Minibinder replacements against a cobalamin adenosyltransferase

The target is the ethanolamine utilization cobalamin adenosyltransferase from Bacillota. Its site combines helices with neighbouring loops and strands.

Target sequence: MKFITEIDLRDLYRKEPFTDYELEPGTRLTPGARQFLSDKGINMFDDGPYTKRNTANKKQTAEKKQTVEKKQAVEKKETVEKVQTIKENQTPAQPKKKNNWKKKKLYSKMKSTEALFLITEEELLNKDILWAQNVISLGKQFTKIKNAIQGKGSVENLCIKECTAINFSNYSLDLDDCFEITEFHMQLKKGRDIIILHRLRCALREIEPFILEAYEDSEDEDALCSDTIGKINQIINALSQMICSIFGGTKCQRKI

Starting binder, 64 residues: KILKRILFITLDNITDVQNLLIKVEQQQSTETSKKEIKKLKKILKILIKLAYKLQKEIKKEKKK

Co-folded model of the target and the binder:
Amino acid sequence: MKFITEIDLRDLYRKEPFTDYELEPGTRLTPGARQFLSDKGINMFDDGPYTKRNTANKKQTAEKKQTVEKKQAVEKKETVEKVQTIKENQTPAQPKKKNNWKKKKLYSKMKSTEALFLITEEELLNKDILWAQNVISLGKQFTKIKNAIQGKGSVENLCIKECTAINFSNYSLDLDDCFEITEFHMQLKKGRDIIILHRLRCALREIEPFILEAYEDSEDEDALCSDTIGKINQIINALSQMICSIFGGTKCQRKI
Amino acid sequence: KILKRILFITLDNITDVQNLLIKVEQQQSTETSKKEIKKLKKILKILIKLAYKLQKEIKKEKKK
Repeated sequence: MKFITEIDLRDLYRKEPFTDYELEPGTRLTPGARQFLSDKGINMFDDGPYTKRNTANKKQTAEKKQTVEKKQAVEKKETVEKVQTIKENQTPAQPKKKNNWKKKKLYSKMKSTEALFLITEEELLNKDILWAQNVISLGKQFTKIKNAIQGKGSVENLCIKECTAINFSNYSLDLDDCFEITEFHMQLKKGRDIIILHRLRCALREIEPFILEAYEDSEDEDALCSDTIGKINQIINALSQMICSIFGGTKCQRKI
Repeated sequence: KILKRILFITLDNITDVQNLLIKVEQQQSTETSKKEIKKLKKILKILIKLAYKLQKEIKKEKKK
């Protein structure tokens, strides 16, 4: 009888971020291992030969949820009351000042992120030349996005290779990380590389609020705003593919 | 240094070949595209070997 511990699952998840866990016959999960799967929202009983047992569990959870569909229309949205009887009879030029500083803030944030790309590229050049090559390519794409916001050129979609989690239908979307980056990853041989790439992902995710703020008063630029966010998400998801390749397994490994 | 410049050019070429390979695999599923994929993979392999060689040579120069 073999026990699968929390540590075993963390090692496996590190190698192959999974959404379903298949328990091998003749093995059991420790309480810590069950906790790990629950915390990650992973299906703990996804084994093909044992699907019948899972059906019994569905019967328990299938308590009449369709009978209790809330009347969402019951608490109707009250009409928005404009209590501002302040009838401003003119529009000052102040809105132009607001847009100017918001776009300056966005541009500065993007320049800071560019610098982070450069230092990450330098850090990788002597460790993993192929990873450095990938990050250099992503950094060039990011610079094109920055220039396009200033009206200088256009940006093509990033060339991606599909994997189990990221495909042509979702690679422009805001996708959650497959796993949390923690101090546990500091202990791994490739842990520094994972953390460095995650630093880039975090910096890139910070840009979306700045974009939304800079374009909030520009209805005619909604398409540009959405397109820019989508292109940044493509870079984020490419970084996610790189991180997942370190935890490669049969389910999520990308071949180059 | 000239070795570093050649290295960055090589990395750019790797990116270009990888992107082209992705586009060919995505759009075509004919026997012609299989031939093109083989050629591109061969070129990519050569470029990657060159990048590793350049990295080693750059490290050797740092030791001097």

Every structure and outcome here is computed, and none is measured.

Binder helix 1 lays Leu7, Phe8 and Leu11 on a hydrophobic patch of target Leu125, Ile129 and Ile136. Its Asp12 forms a salt bridge with target Lys140, its Thr15 and Gln18 hydrogen-bond to target Gln133, and its Ile22 rests on the target's Cys159 loop. Helix 2 adds Ile48, Tyr52 and Gln55 around the patch. This binder is the current lead at the outset.

Design 1. The Q26R+Q55N+K59I change is predicted to be about neutral for binding. Binder Arg26 still lies against target Phe168. Binder Asn55 keeps the hydrogen bond to the target's Leu125 backbone and also meets Ile129, while Ile59 gives up only a glancing contact with target Asn126. The current lead stays.

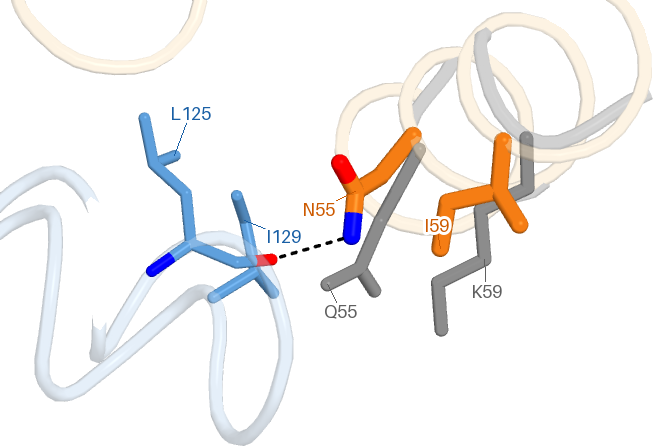
Q55N+K59I near target Leu125 and Ile129, with the old binder overlaid on the new pose, old side chains gray, new ones orange and target residues blue. These views use one predicted model apiece and draw its polar contacts as dashes; the text counts only contacts that most of the models share.

Design 2. If I22Q+I48T is made, the binder is expected to bind far worse. Binder Ile22 had covered target Cys159, Ile160 and Lys161, and binder Ile48 had met target Leu130. With both polar, the binder cannot be placed reliably. Lost hydrophobic packing is a plausible cause, though this design cannot separate the replacements.

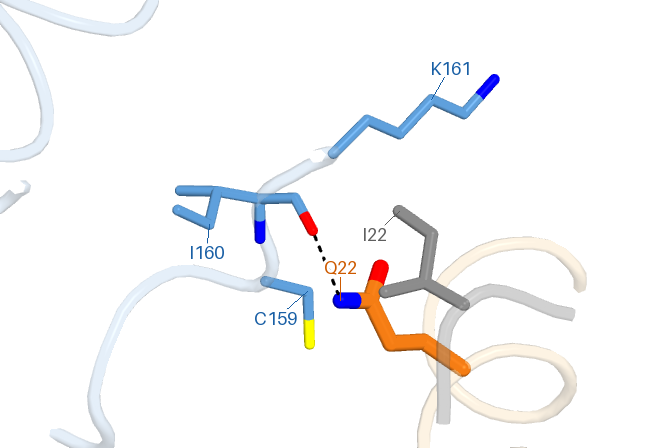
I22Q beside target Cys159, Ile160 and Lys161.

Design 3. The I48E+K59R variant, modelled with the target, seems no different as a binder. Binder Glu48 still leans on target Leu130, and Arg59 gains a hydrogen bond to the target's Asn126 backbone. Neither is kept. Tolerance of a charge at position 48 suggests that I22Q is the costlier half of design 2.

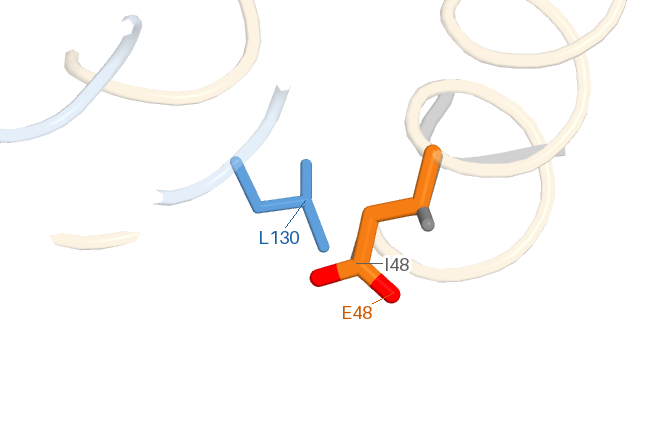
I48E beside target Leu130.

Design 4. Following N13D+I14M, the binder is predicted to bind more strongly. Binder Met14 sits against target Gln133 as isoleucine did, and Asp13, like asparagine, has no lasting target partner. The pose shifts, but the contacts do not explain the gain. This becomes the current lead.

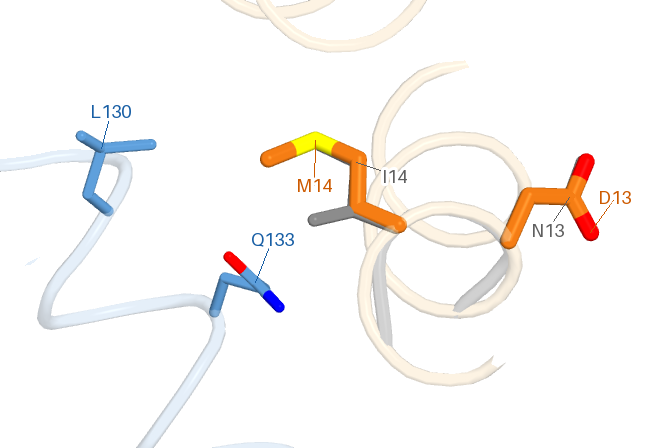
N13D+I14M with target Leu130 and Gln133, the old binder overlaid on the new pose.

Design 5. Computationally, the binder carrying K23R+Q26R binds comparably to the current lead. In a shifted pose, binder Arg23 only grazes target Cys159, where lysine had packed. Binder Arg26 stays on target Phe168 but lacks glutamine's hydrogen bond to the Ile160 backbone. The weakened contacts appear dispensable, and neither replacement is kept.

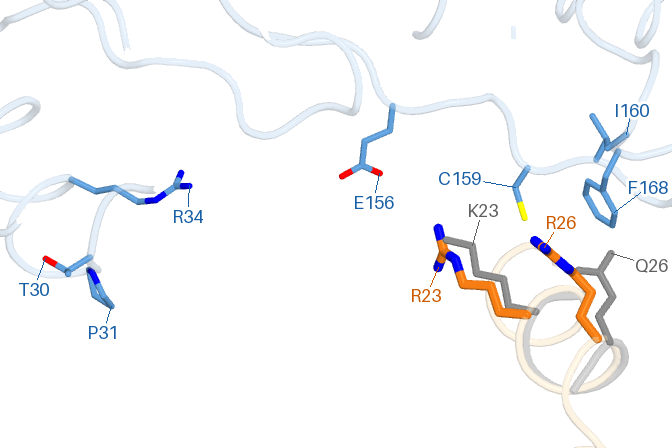
K23R+Q26R with target residues including Cys159, Ile160 and Phe168.

Design 6. There is reason to expect that F8V+L11M makes binding weaker. Binder Phe8 had covered target Leu125 and Ile136, which the short valine no longer holds. Binder Met11 keeps target Ile129 and Gln133 and extends to Leu125, but this apparently cannot make up for the missing ring.

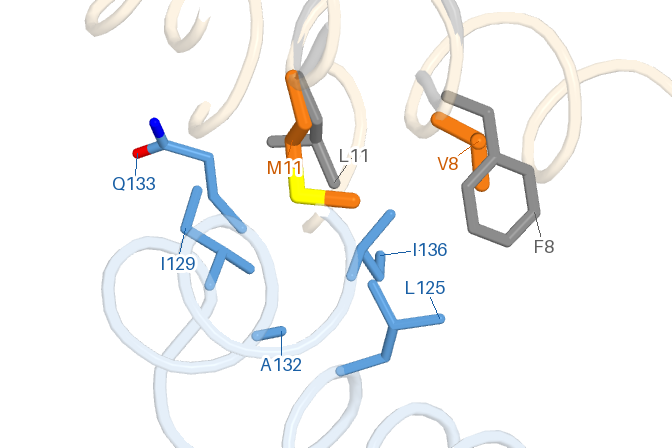
F8V+L11M with target Leu125, Ile129, Ala132, Gln133 and Ile136.

Design 7. The I6D+L20Q+I46E change helps predicted binding. None of the old side chains had a stable target contact, and binder Asp6 still has none. Binder Gln20 now hydrogen-bonds to the target's Met1 backbone. Binder Glu46 rests on target Pro31 and hydrogen-bonds to Thr30 and the Gly32 backbone, which isoleucine's side chain could not do.

The pose shifts, bringing binder Asp13, Asp16 and Lys39 onto target Phe3, Met1 and Thr5, respectively. Engaging this N-terminal region probably explains the gain, although no replacement is tested alone. All three pass into the current lead.

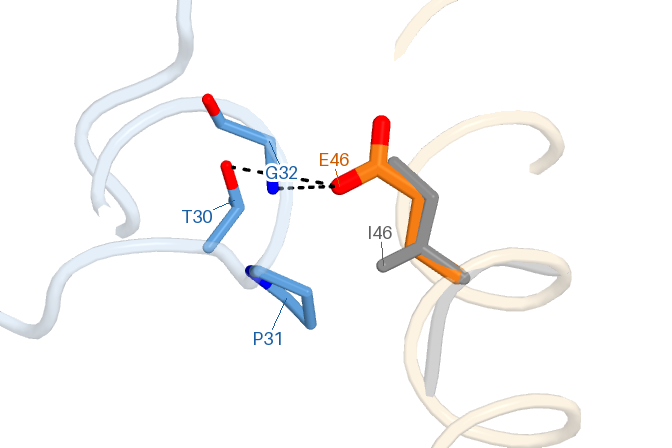
I46E with target Thr30, Pro31 and Gly32, the old binder overlaid on the new pose.

Design 8. If D12Y+E46Q is made, the binder is predicted to bind worse. Binder Tyr12 lies on target Ile136 and Lys140 but cannot form aspartate's salt bridge. Binder Gln46 keeps target Pro31 without the hydrogen bonds to Thr30 and Gly32, and binder Asp16 and Lys39 lose their contacts. Either missing carboxylate could be responsible.

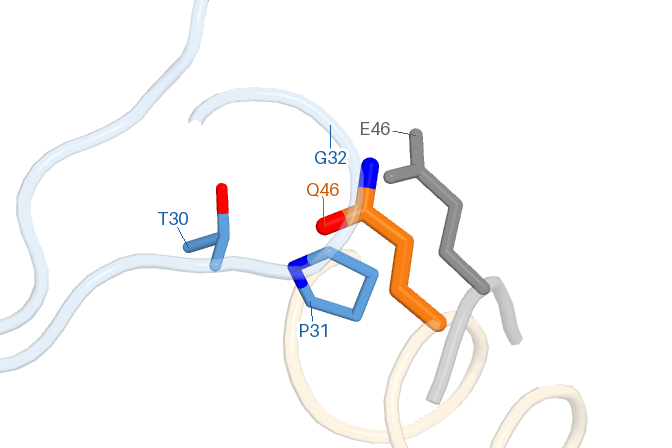
E46Q beside target Thr30, Pro31 and Gly32.

Design 9. The modelled V17P+N19W+K59V variant seems a far weaker binder. No dependable pose emerges. Binder Val17 had met target Phe3, Asn19 had met target Cys159, and Lys59 had brushed target Asn126. Proline likely disrupts the backbone hydrogen bonding of helix 1, and tryptophan may crowd the target loop.

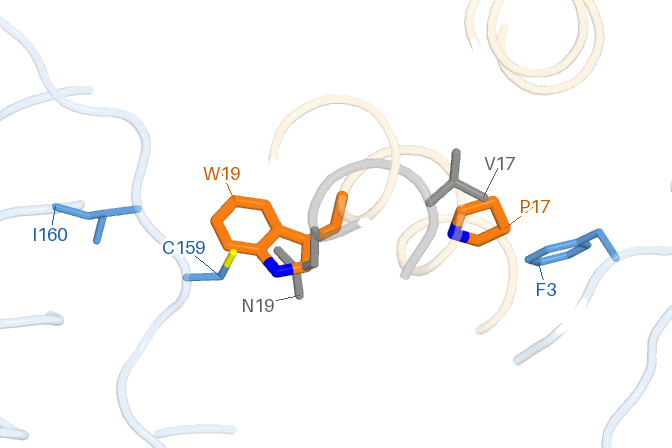
V17P+N19W overlaid on the earlier pose, with target Phe3, Cys159 and Ile160.

Design 10. Following Q18L+E25V, predicted binding is much weaker. The binder's placement becomes uncertain. Leucine cannot reproduce the hydrogen bond from binder Gln18 to target Gln133, whereas binder Glu25 had only skimmed target Lys161. That points toward Q18L, though valine's low helix propensity may contribute.

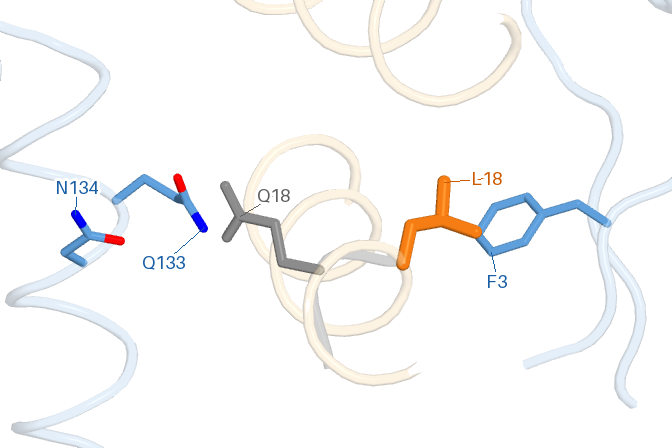
Q18L overlaid on the earlier pose, with target Phe3, Gln133 and Asn134.

Design 11. Computationally, the binder carrying I22V+E46T+L47W compares very unfavorably with the current lead. The smaller binder Val22 loses target Ile160. Binder Thr46 leaves the target's Thr30 to Gly32 segment for Phe3, while binder Trp47 stays on target Pro31. The pose shifts, and binder Asp13 and Asp16 lose their partners. The cost may be spread over both the loop and the N-terminal region.

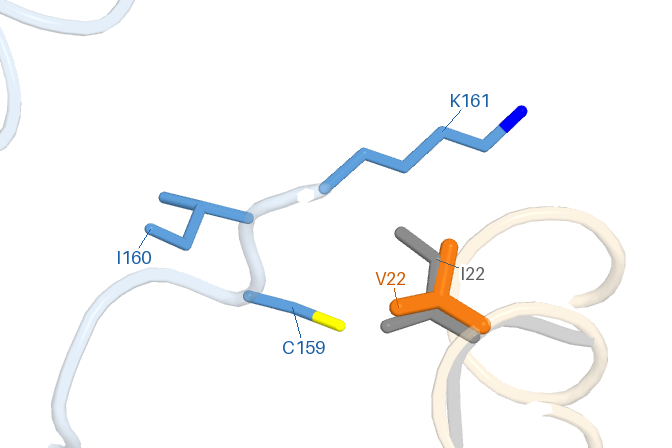
I22V with target Cys159, Ile160 and Lys161, the old binder overlaid on the new pose.

Design 12. There is reason to expect that D12Q+T15N+I22F makes binding far weaker. Binder Gln12 loses the salt bridge to target Lys140, and Asn15 bonds to target Gln133 but leaves Ser137. Binder Phe22 reaches only target Cys159, from which binder Asn19 and Lys23 withdraw. New packing by binder Leu11 and Gln55 does not compensate. Shape may matter as much as hydrophobicity at position 22.

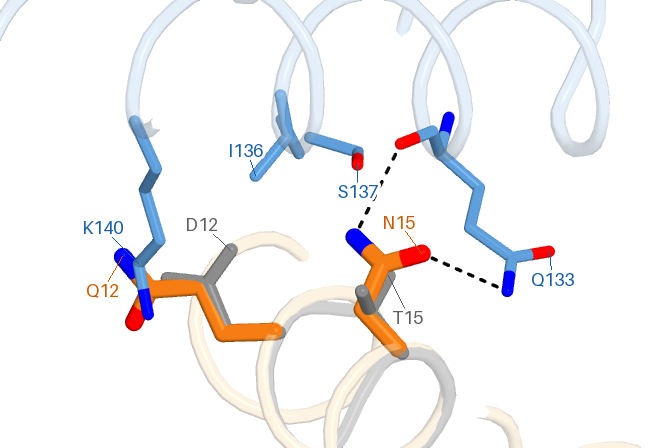
D12Q+T15N with target Gln133, Ile136, Ser137 and Lys140, the old binder overlaid on the new pose.

Design 13. The N19L+I43T change badly hurts predicted binding. Binder Leu19 meets target Cys159 as asparagine did. Binder Ile43 had spanned target Phe3, Thr5 and Thr30, but the smaller, polar threonine retains only Phe3. Binder Thr15 and Lys23 also lose packing. Position 43 is the more visible suspect, without being isolated.

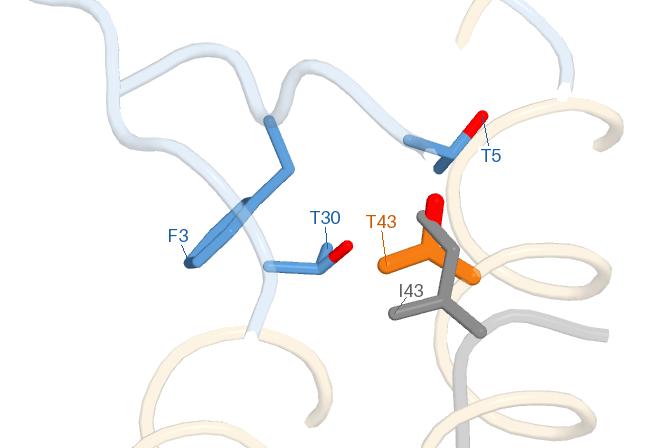
I43T beside target Phe3, Thr5 and Thr30.

Design 14. If L11F+Q55E is made, the binder is expected to bind better. Binder Phe11 keeps target Ile129 and Gln133 and adds Leu125 and Ile136. Binder Glu55 stays on target Ile129 but loses the hydrogen bond to the Leu125 backbone. Nearby, binder Tyr52 gains target Leu130 and binder Leu7 leaves target Ile129. Fuller coverage of the hydrophobic patch by the ring is a plausible explanation, but the gain belongs to the pair. Both enter the current lead.

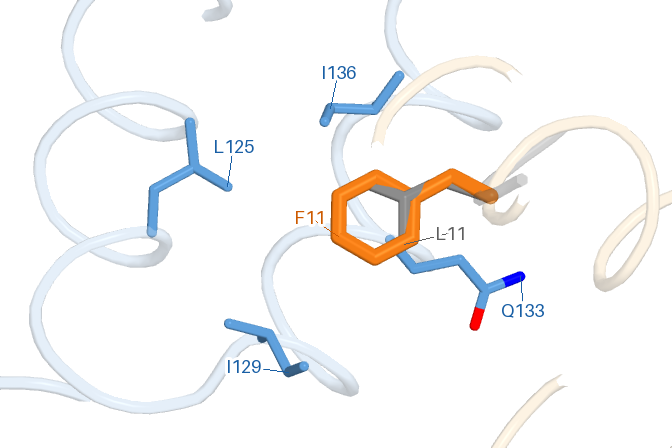
L11F with target Leu125, Ile129, Gln133 and Ile136.

Design 15. The T32E+K39R variant, modelled in the complex, seems to bind about as well as the current lead. Binder position 32 has no settled contact either way. Binder Arg39 trades lysine's packing on target Thr5 and salt bridge with Asp8 for a hydrogen bond to the target's Phe3 backbone, perhaps an even exchange. Neither replacement is kept.

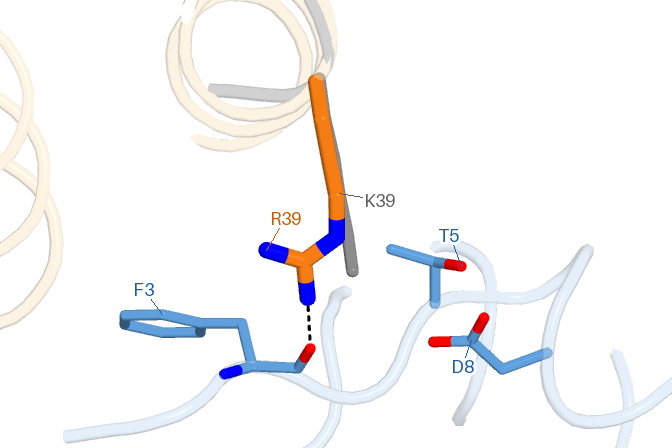
K39R beside target Phe3, Thr5 and Asp8.

Design 16. Following D13Q+E55L, the binder is predicted to bind more weakly. In the current lead, binder Asp13 lies against target Phe3 and forms a salt bridge with Arg28, and neutral glutamine does neither. Binder Leu55 keeps target Ile129, but binder Glu46 loses target Pro31 and Gly32, and Tyr52 loses target Leu130. The missing charge pair may loosen the N-terminal contacts, though E55L could share the cost.

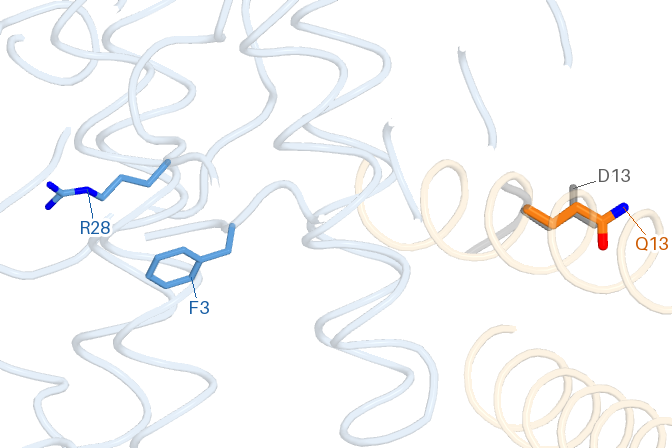
D13Q beside target Phe3 and Arg28.

The best overall is design 14, carrying I6D+L11F+N13D+I14M+L20Q+I46E+Q55E. It is predicted to bind far better than the start, with a confidently modelled interface.

Final sequence: KILKRDLFITFDDMTDVQNQLIKVEQQQSTETSKKEIKKLKKILKELIKLAYKLEKEIKKEKKK

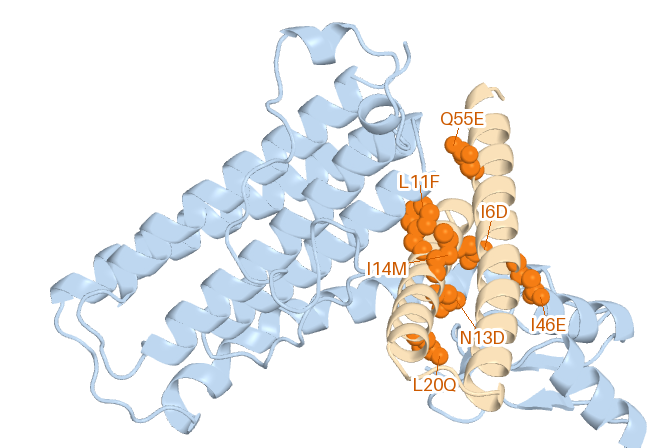
The final complex, with the target pale blue, the binder pale orange and side chains that differ from the start as orange spheres.

The predictions favor aromatic side chains at binder positions 8 and 11 over the target's Leu125, Ile129 and Ile136 patch, with binder Thr15 and Gln18 hydrogen-bonding to target Gln133. They favor isoleucine at binder position 22 against the target's Cys159 loop, and at 43 against target Phe3, Thr5 and Thr30. Carboxylates suit binder positions 12, 13 and 46, facing target Lys140, Arg28 and the Gly32 backbone, while binder Gln20 offers a hydrogen bond to the target's Met1 backbone.

Binder positions 23, 26, 32, 39, 48 and 59 appear to tolerate some variation. The predictions disfavor shrinking binder Phe8 or Ile43, reshaping Ile22, neutralizing those carboxylates, making Gln18 nonpolar and putting proline in helix 1. Because the replacements come in groups, each single-position preference remains an inference.